# Mutating a minibinder against a Bacteroidota VOC domain protein

The target is a VOC domain-containing protein from Bacteroidota, and the sequence used here may be just one domain of it. The binding site is built mostly from loops, with contributions from helices and strands, and it mixes hydrophobic side chains, acidic residues and exposed backbone.

The target sequence: MKIHTVKLETPALSQVTDFYRLLGLEVITAEAGKTHVRIGSSWLVFSEKPSTTGIYHFAFNIPCNHIREGMAWLERAGIVLIANEKGENQIDFPNWNAEATYFFDPAGNIVELIARRDLQNESEQSFGPDSLLEISEIGIVTDDVPAWNARAETEFGIPPFNKQKPAADFSALGSDMGLFIVVSEGRKWFLTDIPAGKAPLEVSFENDRGEVFDIKI

The starting design, a 65-residue minibinder: MTVDEVNEKYLPKMNPTLRQIFKTLKNFFLLAKKTDDPEKFEEFMDSMEKMFKSRGDLSPLFLDN

The two are predicted to dock like this:
Amino acid sequence: MKIHTVKLETPALSQVTDFYRLLGLEVITAEAGKTHVRIGSSWLVFSEKPSTTGIYHFAFNIPCNHIREGMAWLERAGIVLIANEKGENQIDFPNWNAEATYFFDPAGNIVELIARRDLQNESEQSFGPDSLLEISEIGIVTDDVPAWNARAETEFGIPPFNKQKPAADFSALGSDMGLFIVVSEGRKWFLTDIPAGKAPLEVSFENDRGEVFDIKI
Amino acid sequence: MTVDEVNEKYLPKMNPTLRQIFKTLKNFFLLAKKTDDPEKFEEFMDSMEKMFKSRGDLSPLFLDN
């Protein structure tokens, strides 16, 4: 799967706008009440909504050899990386052949940089804003994970991720290029005390046959 | 009061997850607003606290609810 655009709601549009500009990303504010952030070949779009209750999870692919450089880049921008119980900020996913780091944006969204070795996308360039290659993951919150998995496969042609065993409360759908991270409502987001909550979400994506979908969740 | 002293007024009211968010907000304020004025920082923190307390998924993480 390839994720083209993720559209989110935020009560903190000015803060998220300034934050992603501070990281040196391309930020477009031409449309009132919206901010478009370019993530390589993908777009992250915030719409201002003062009464939203949603917290979102999304990840960005980086060069597979640059997890430590990505962590240093975030820390130079003043970002506090999320640690596991052992105090580790660099998180290993051996079954995915990947490493990641997690942080919060000013709206409290759970943001991730992920280096996936099976993409074989090593870079010799210095790590910077252009090292964010595409949106790698978007969190989907549902009260029926198996039903959402079945819908994704039959309606959109998005199969289960071949490196992740599905669970009743969690699944990964797609490939290393892009995943839906499907979780039960109320399940805590990894490394946090934040329960997963339903919130308005629009995703434009492409399956492995090149078919394009735009869905509202 | 300094920005650090103002920040210490907010953190005790928060669980560990919220403390991480608000530590990033302090650093973000200093870098993005290009100021260390403690009165402006307090206004910013009050606004962010009010916003987060109004959110049903974050409100329970405050210890002073």

At the start, the binder's second helix runs across the target's Phe104 and Pro106 toward Asp18. Its third helix lies near the target's Pro11 and Gln15, and the loop that follows reaches the target's Ile55 and Ile194.

Every structure and outcome here is computed by a predictive model, not measured. Each step tests one mutation on the working design, the best sequence up to that point.

## Step 1: F52I

With F52I, the model finds the design far less likely to bind. Phe52, in the binder's third helix, packs against the target's Ala107, and with isoleucine there the binder has no convincing placement. A shorter, branched side chain may be unable to fill the space of the flat ring. Phe52 stays.

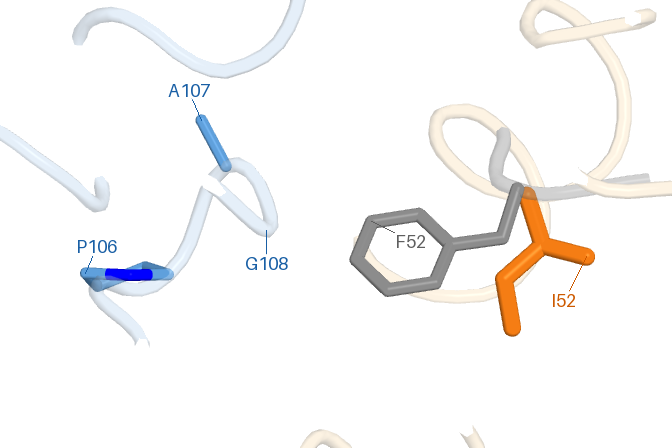
F52I beside the target's Pro106, Ala107 and Gly108, with the old side chain in gray, the new one in orange and target residues in blue. Here and below, any dashes link polar atoms that lie close in one sampled model; some don't hold up in repeat predictions, and the text doesn't count them.

## Step 2: L61P

L61P makes binding much less likely, by the model. Leu61, in the binder's C-terminal loop, rests against the target's Asp193, while proline makes no lasting contact. The binder shifts and picks up packing on the target's Gly108 and Gln15, but loses its hydrogen bond from Asn15 to the target's Asp193, along with contacts to the target's Val80 and Ile82. Proline's shorter reach and rigid backbone could both contribute. The mutation is dropped.

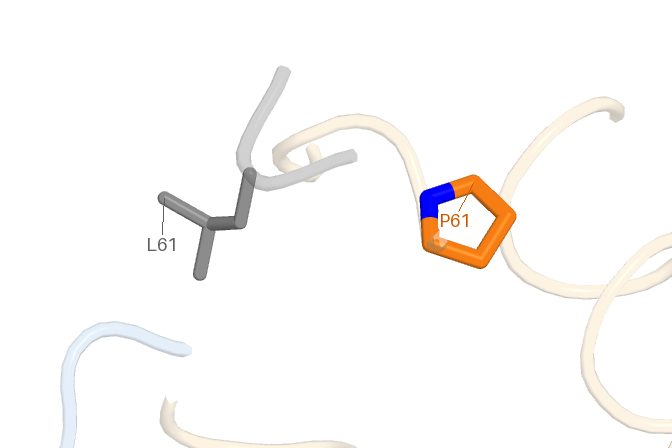
L61P, with the old binder laid onto the new pose and no target residue near enough to draw.

## Step 3: L31R

By the model, L31R leaves the design more likely to bind. Leu31, in the binder's second helix, packs on the target's Leu22 and Ala77. Arginine still touches Ala77 and adds hydrogen bonds to the backbone of the target's Arg76 and Ala77.

Those residues close a helix, where carbonyl oxygens tend to be free and suit a positively charged donor. That probably explains the gain, which comes even though the binder's Thr24 loses its hydrogen bond to the target's Val80. L31R joins the working design.

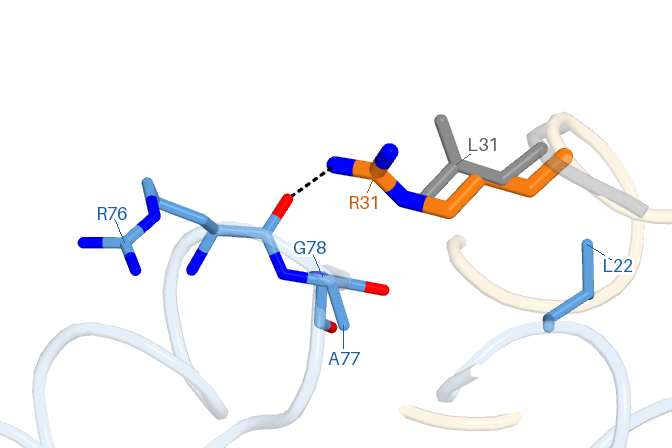
L31R with the target's Leu22, Arg76, Ala77 and Gly78.

## Step 4: M48K

M48K lowers the predicted likelihood of binding. Met48, in the binder's third helix, packs against the target's Gln15. Lysine instead hydrogen bonds to the backbone of the target's Pro106, and the binder's Gln20 loses its bond to the backbone of the target's Leu81. The new bond may not repay the lost packing and the cost of drawing a charge out of water. Methionine is retained.

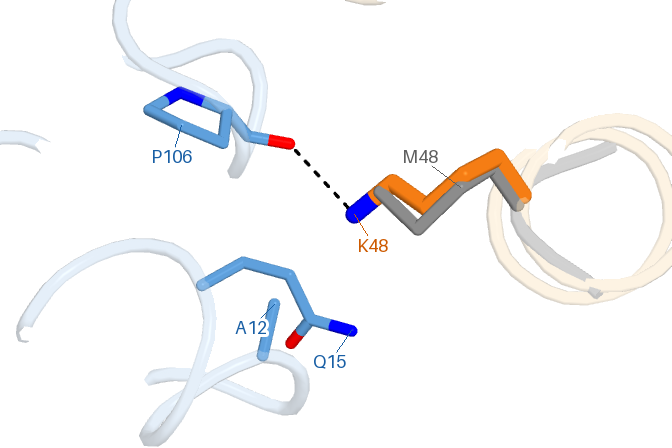
M48K among the target's Ala12, Gln15 and Pro106.

## Step 5: M14A

The design carrying M14A is more likely to bind, according to the model. Neither methionine nor alanine at this binder loop position keeps in touch with the target. New packing appears elsewhere: the binder's Thr17, Arg31 and Met51 meet the target's Thr192, Leu22 and Ala12, respectively. The effect seems indirect, and the contacts do not reveal its cause. M14A is carried forward alongside L31R.

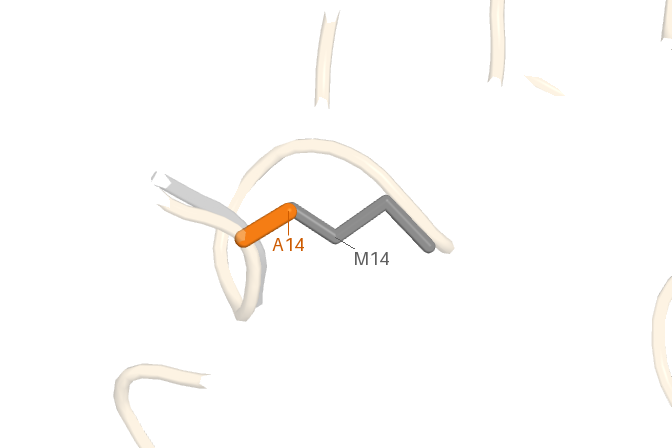
M14A, with no target residue close enough to be shown.

## Step 6: R55H

After R55H, the model considers binding far less likely. Arg55, in the loop after the binder's third helix, packs on the target's Pro11 and Thr53 and hydrogen bonds to the backbone of the target's Gly54 and Ala107. With histidine, no reliable pose emerges. Arginine ties separate target loops together, and a short ring probably cannot span them. Arg55 remains.

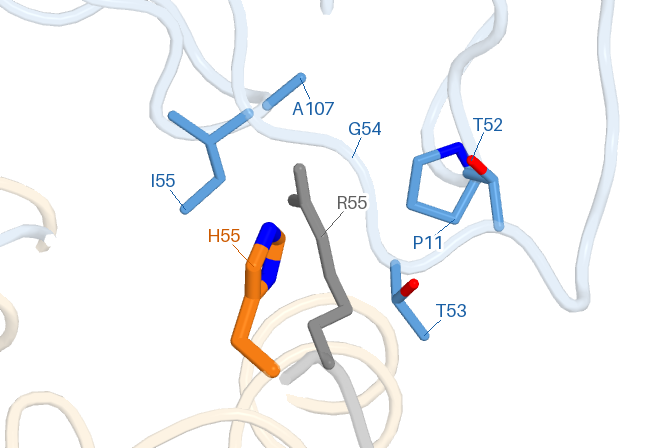
R55H with the target's Pro11, Thr53, Gly54 and Ala107.

## Step 7: L61I

L61I yields a design that the model rates less likely to bind. The binder's Leu61 by now packs on both Asp193 and Ile194 of the target, and isoleucine holds on to Asp193 alone. The binder's Thr17 also leaves the target's Thr192, though its Lys33 gains a hydrogen bond to the target's Gln15. Since the two side chains are equally large and similarly hydrophobic, shape appears to matter. Leucine stays.

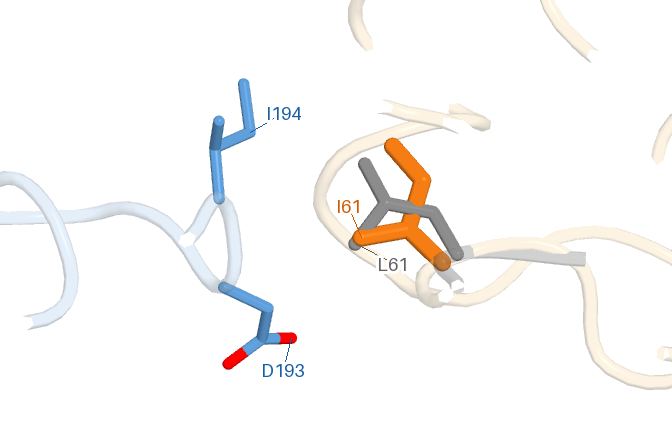
L61I next to the target's Asp193 and Ile194.

## Step 8: L58A

With L58A, the design is about as likely to bind as before, by the model. Leu58, in the binder's C-terminal loop, packs on the target's Ile55 and Ile194, whereas alanine only grazes Ile55. Elsewhere, contacts with the target's Thr192 and Ala12 give way to new ones with its Gln15, Gly108 and Thr53. Either these compensate or the leucine contributes less than its packing suggests. The working design is unchanged.

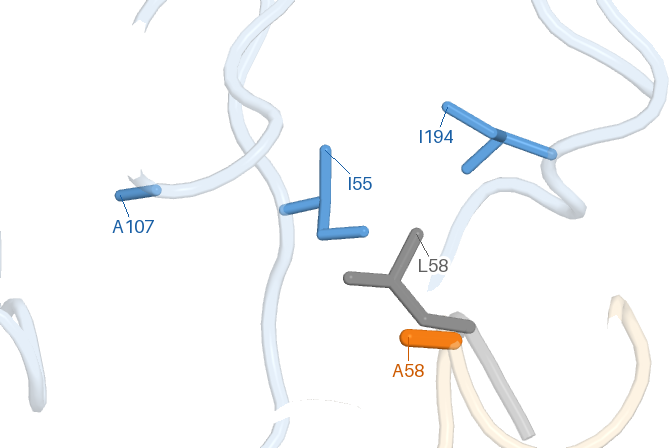
L58A near the target's Ile55, Ala107 and Ile194.

## Step 9: L25F

The modelled chance of binding falls sharply with L25F. Leu25, in the binder's second helix, packs on the target's Pro106, and so does phenylalanine. The only contact lost is between the binder's Asp57 and the target's Ile55, which hardly explains so large a drop. The ring may simply be a poor fit for the space. The mutation is discarded.

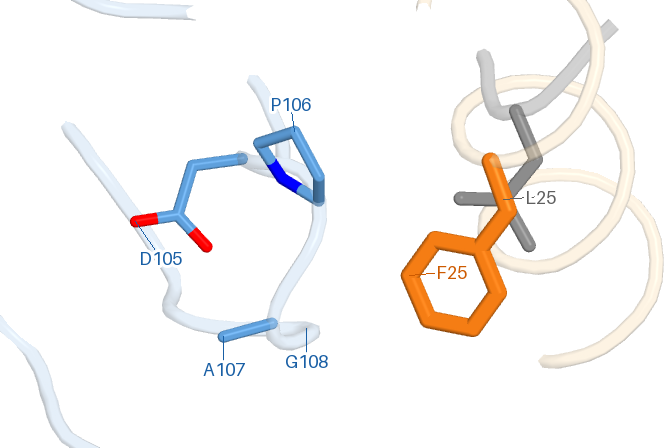
L25F beside the target's Asp105, Pro106, Ala107 and Gly108.

## Step 10: R55F

R55F makes the design far less likely to bind, in the model's view. The binder gives up arginine's hydrogen bonds to the backbone of the target's Gly54 and Ala107, and again cannot be placed with confidence. Phenylalanine has bulk but no side-chain donor. Together with histidine, it suggests that this spot needs arginine's combination of reach, charge and hydrogen bonding. Arg55 is kept.

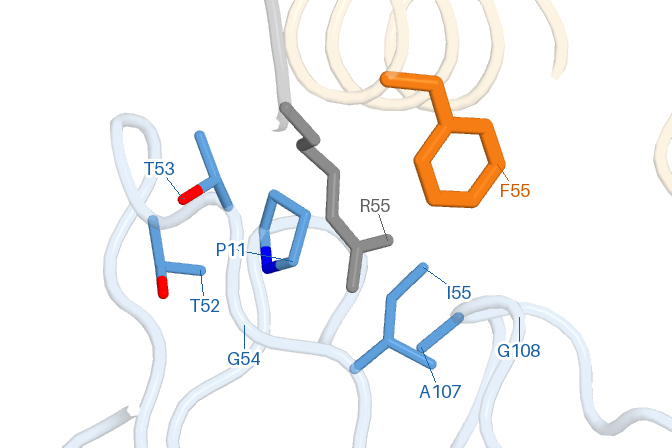
R55F among the target's Pro11, Thr53, Gly54, Ala107 and Gly108.

## Step 11: K33E

Under K33E, predicted binding becomes much less likely. Lys33, in the binder's second helix, forms a salt bridge with the target's Asp18, and glutamate finds no stable partner. Nearby, the binder's Phe28 and Arg31 lose their packing on the target's Gln15 and Leu22. Reversing the charge presumably turns attraction into repulsion and loosens this end of the helix. Lysine remains.

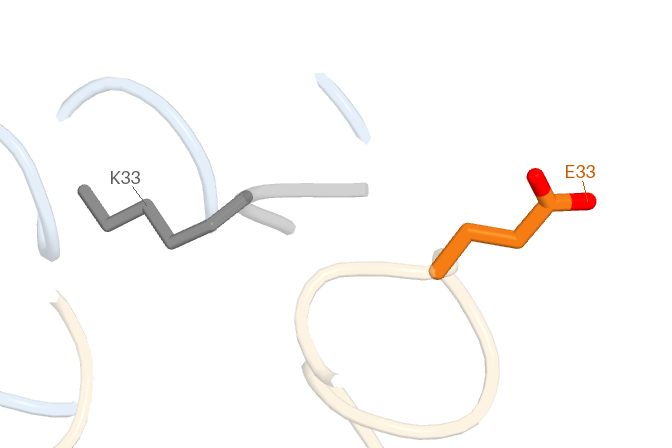
K33E, with the old binder overlaid on the new pose and no target residue within drawing range.

## Step 12: N15D

The model judges the N15D variant far less likely to bind. Asn15, in the loop before the binder's second helix, hydrogen bonds to the target's Asp193. Aspartate has nearly the same shape, but it replaces a donor with a negative charge right beside another one. That repulsion is the likely cause, and packing on the target's neighboring Thr192 and Ile194 thins as well. The binder keeps Asn15.

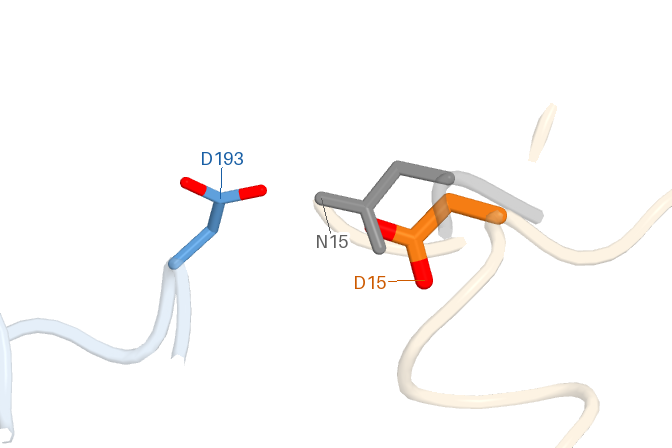
N15D and the target's Asp193.

## Step 13: L61E

L61E greatly reduces the likelihood of binding, by the model. Glutamate keeps none of the binder leucine's packing on the target's Asp193 and Ile194. The binder's Asn15 again loses its hydrogen bond to Asp193, and the loop trades a contact on the target's Gly54 for ones on its Ile55 and Pro195. Repulsion may play a part, but uncharged proline and isoleucine also fall short, so leucine's fit looks like the common factor. It stays.

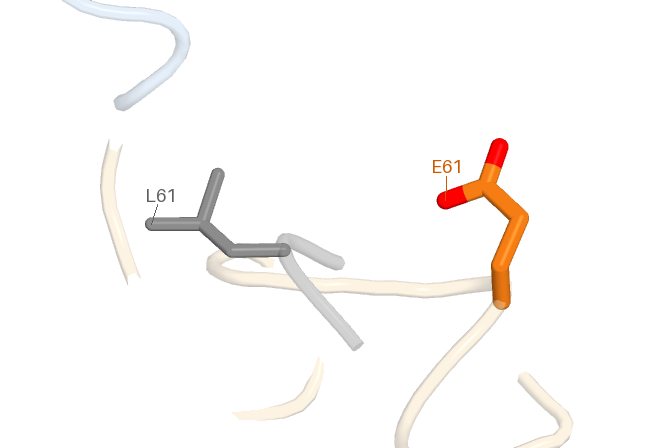
L61E, with the old binder superimposed on the new pose and no target residue close enough to appear.

## Step 14: L58I

The model sees essentially no change in the chance of binding with L58I. Isoleucine packs on the target's Ile55 and Ile194 just as leucine does, while the binder's Met51 and Leu61 slip off the target's Ala12 and Ile194. With alanine also tolerated, this binder position seems undemanding about size and branching. The working design retains Leu58.

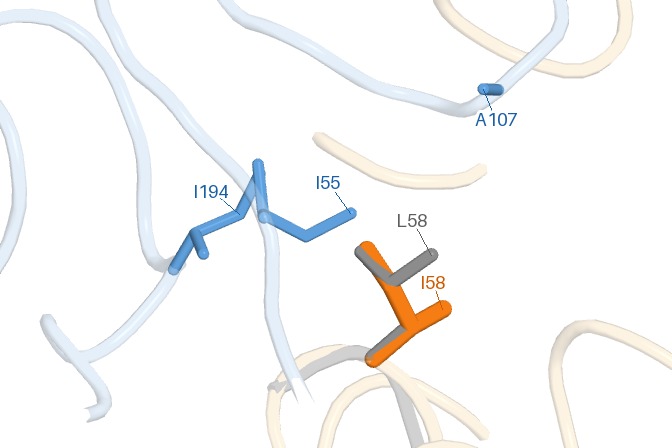
L58I with the target's Ile55, Ala107 and Ile194.

## Step 15: F28Y

F28Y leaves the design less likely to bind, as modelled. Phe28, in the binder's second helix, packs among the target's Gln15, Asp18, Phe19 and Pro106. Tyrosine adds a hydrogen bond to Asp18 but loses Phe19. The binder's Lys33 also loses its salt bridge to Asp18, and its Arg31 lets go of the target's Arg76 backbone. The hydroxyl may be competing for an aspartate that already has a good partner. Phenylalanine is kept.

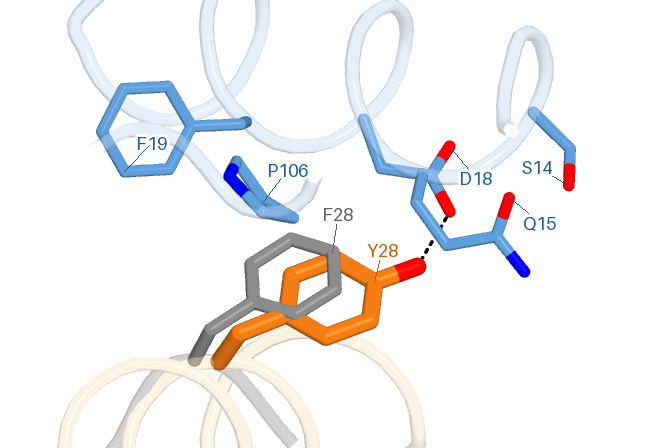
F28Y among the target's Gln15, Asp18, Phe19 and Pro106.

## Step 16: L25T

With L25T, binding is far less likely, by the model. The binder's Leu25 packs against the target's Pro106, but the shorter, more polar threonine makes no consistent contact. Since the larger phenylalanine also fares badly, the position appears to need a hydrophobic side chain of about leucine's size and shape. The mutation is set aside.

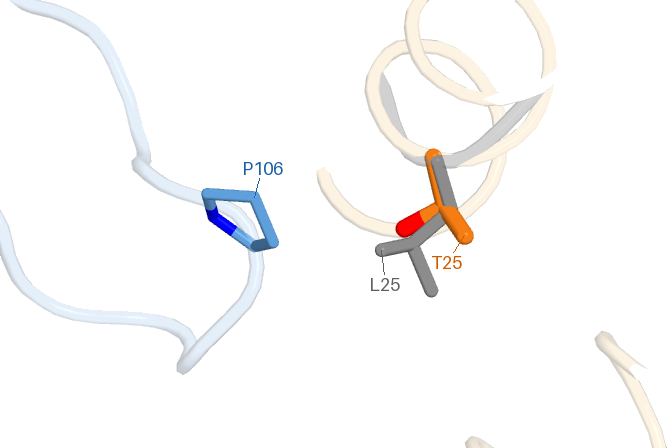
L25T opposite the target's Pro106.

## Step 17: T24Q

T24Q makes the design more likely to bind, the model predicts. Thr24, in the binder's second helix, only brushes the target's Val80 and Phe104. Glutamine packs on the target's Ile79 and hydrogen bonds to the Val80 backbone, restoring a link lost in step 3. Its extra length plausibly bridges a gap that threonine struggles to cross. Farther away, the binder's Asp57 gains a backbone hydrogen bond with the target's Thr53. T24Q enters the working design.

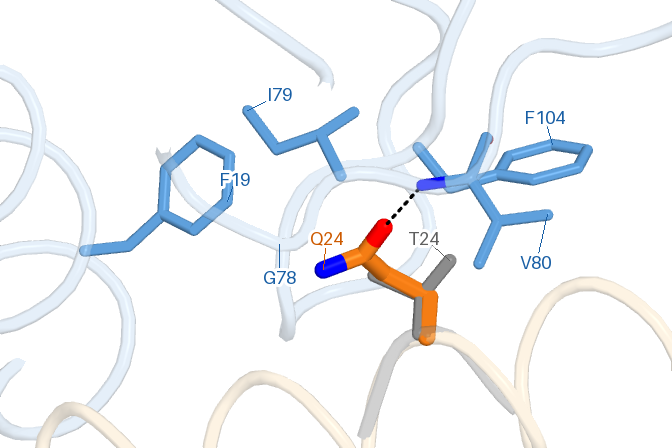
T24Q with the target's Gly78, Ile79, Val80 and Phe104.

## The resulting design

The best design combines L31R, M14A and T24Q. By the model, it is far more likely to bind than the starting sequence, and its interface is predicted with confidence.

Its sequence: MTVDEVNEKYLPKANPTLRQIFKQLKNFFLRAKKTDDPEKFEEFMDSMEKMFKSRGDLSPLFLDN

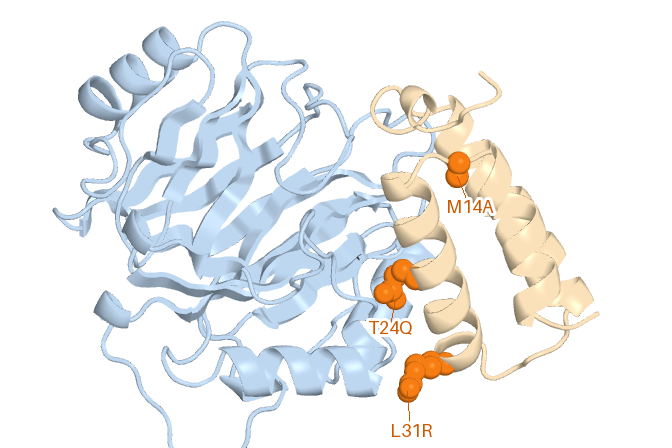
The whole final complex, with the target in pale blue, the binder in pale orange and the side chains that differ from the start as orange spheres.

## What this target wants from a binder

The predictions favor long polar side chains that reach the target's exposed backbone. The binder's Arg31 meets the helix end at the target's Arg76 and Ala77, its Gln24 reaches the target's Val80, and its Arg55 links the target's Gly54 and Ala107. The binder's Gln20 and Asp57 make similar bonds but were not varied.

They also favor closely fitted hydrophobic packing. That means binder Leu25 on the target's Pro106, Phe28 by its Phe19, Met48 on its Gln15, Phe52 on its Ala107 and Leu61 by its Ile194. Binder position 58 is more forgiving, and alanine is preferred to methionine at position 14 despite making no steady contact.

The target's aspartates are best served, in these models, by a positive charge or a neutral donor: the binder's Lys33 for Asp18 and its Asn15 for Asp193. The predictions argue against acidic side chains near either one, against histidine or phenylalanine in place of the binder's Arg55, and against adding a hydrogen bond at the expense of good packing or an existing salt bridge.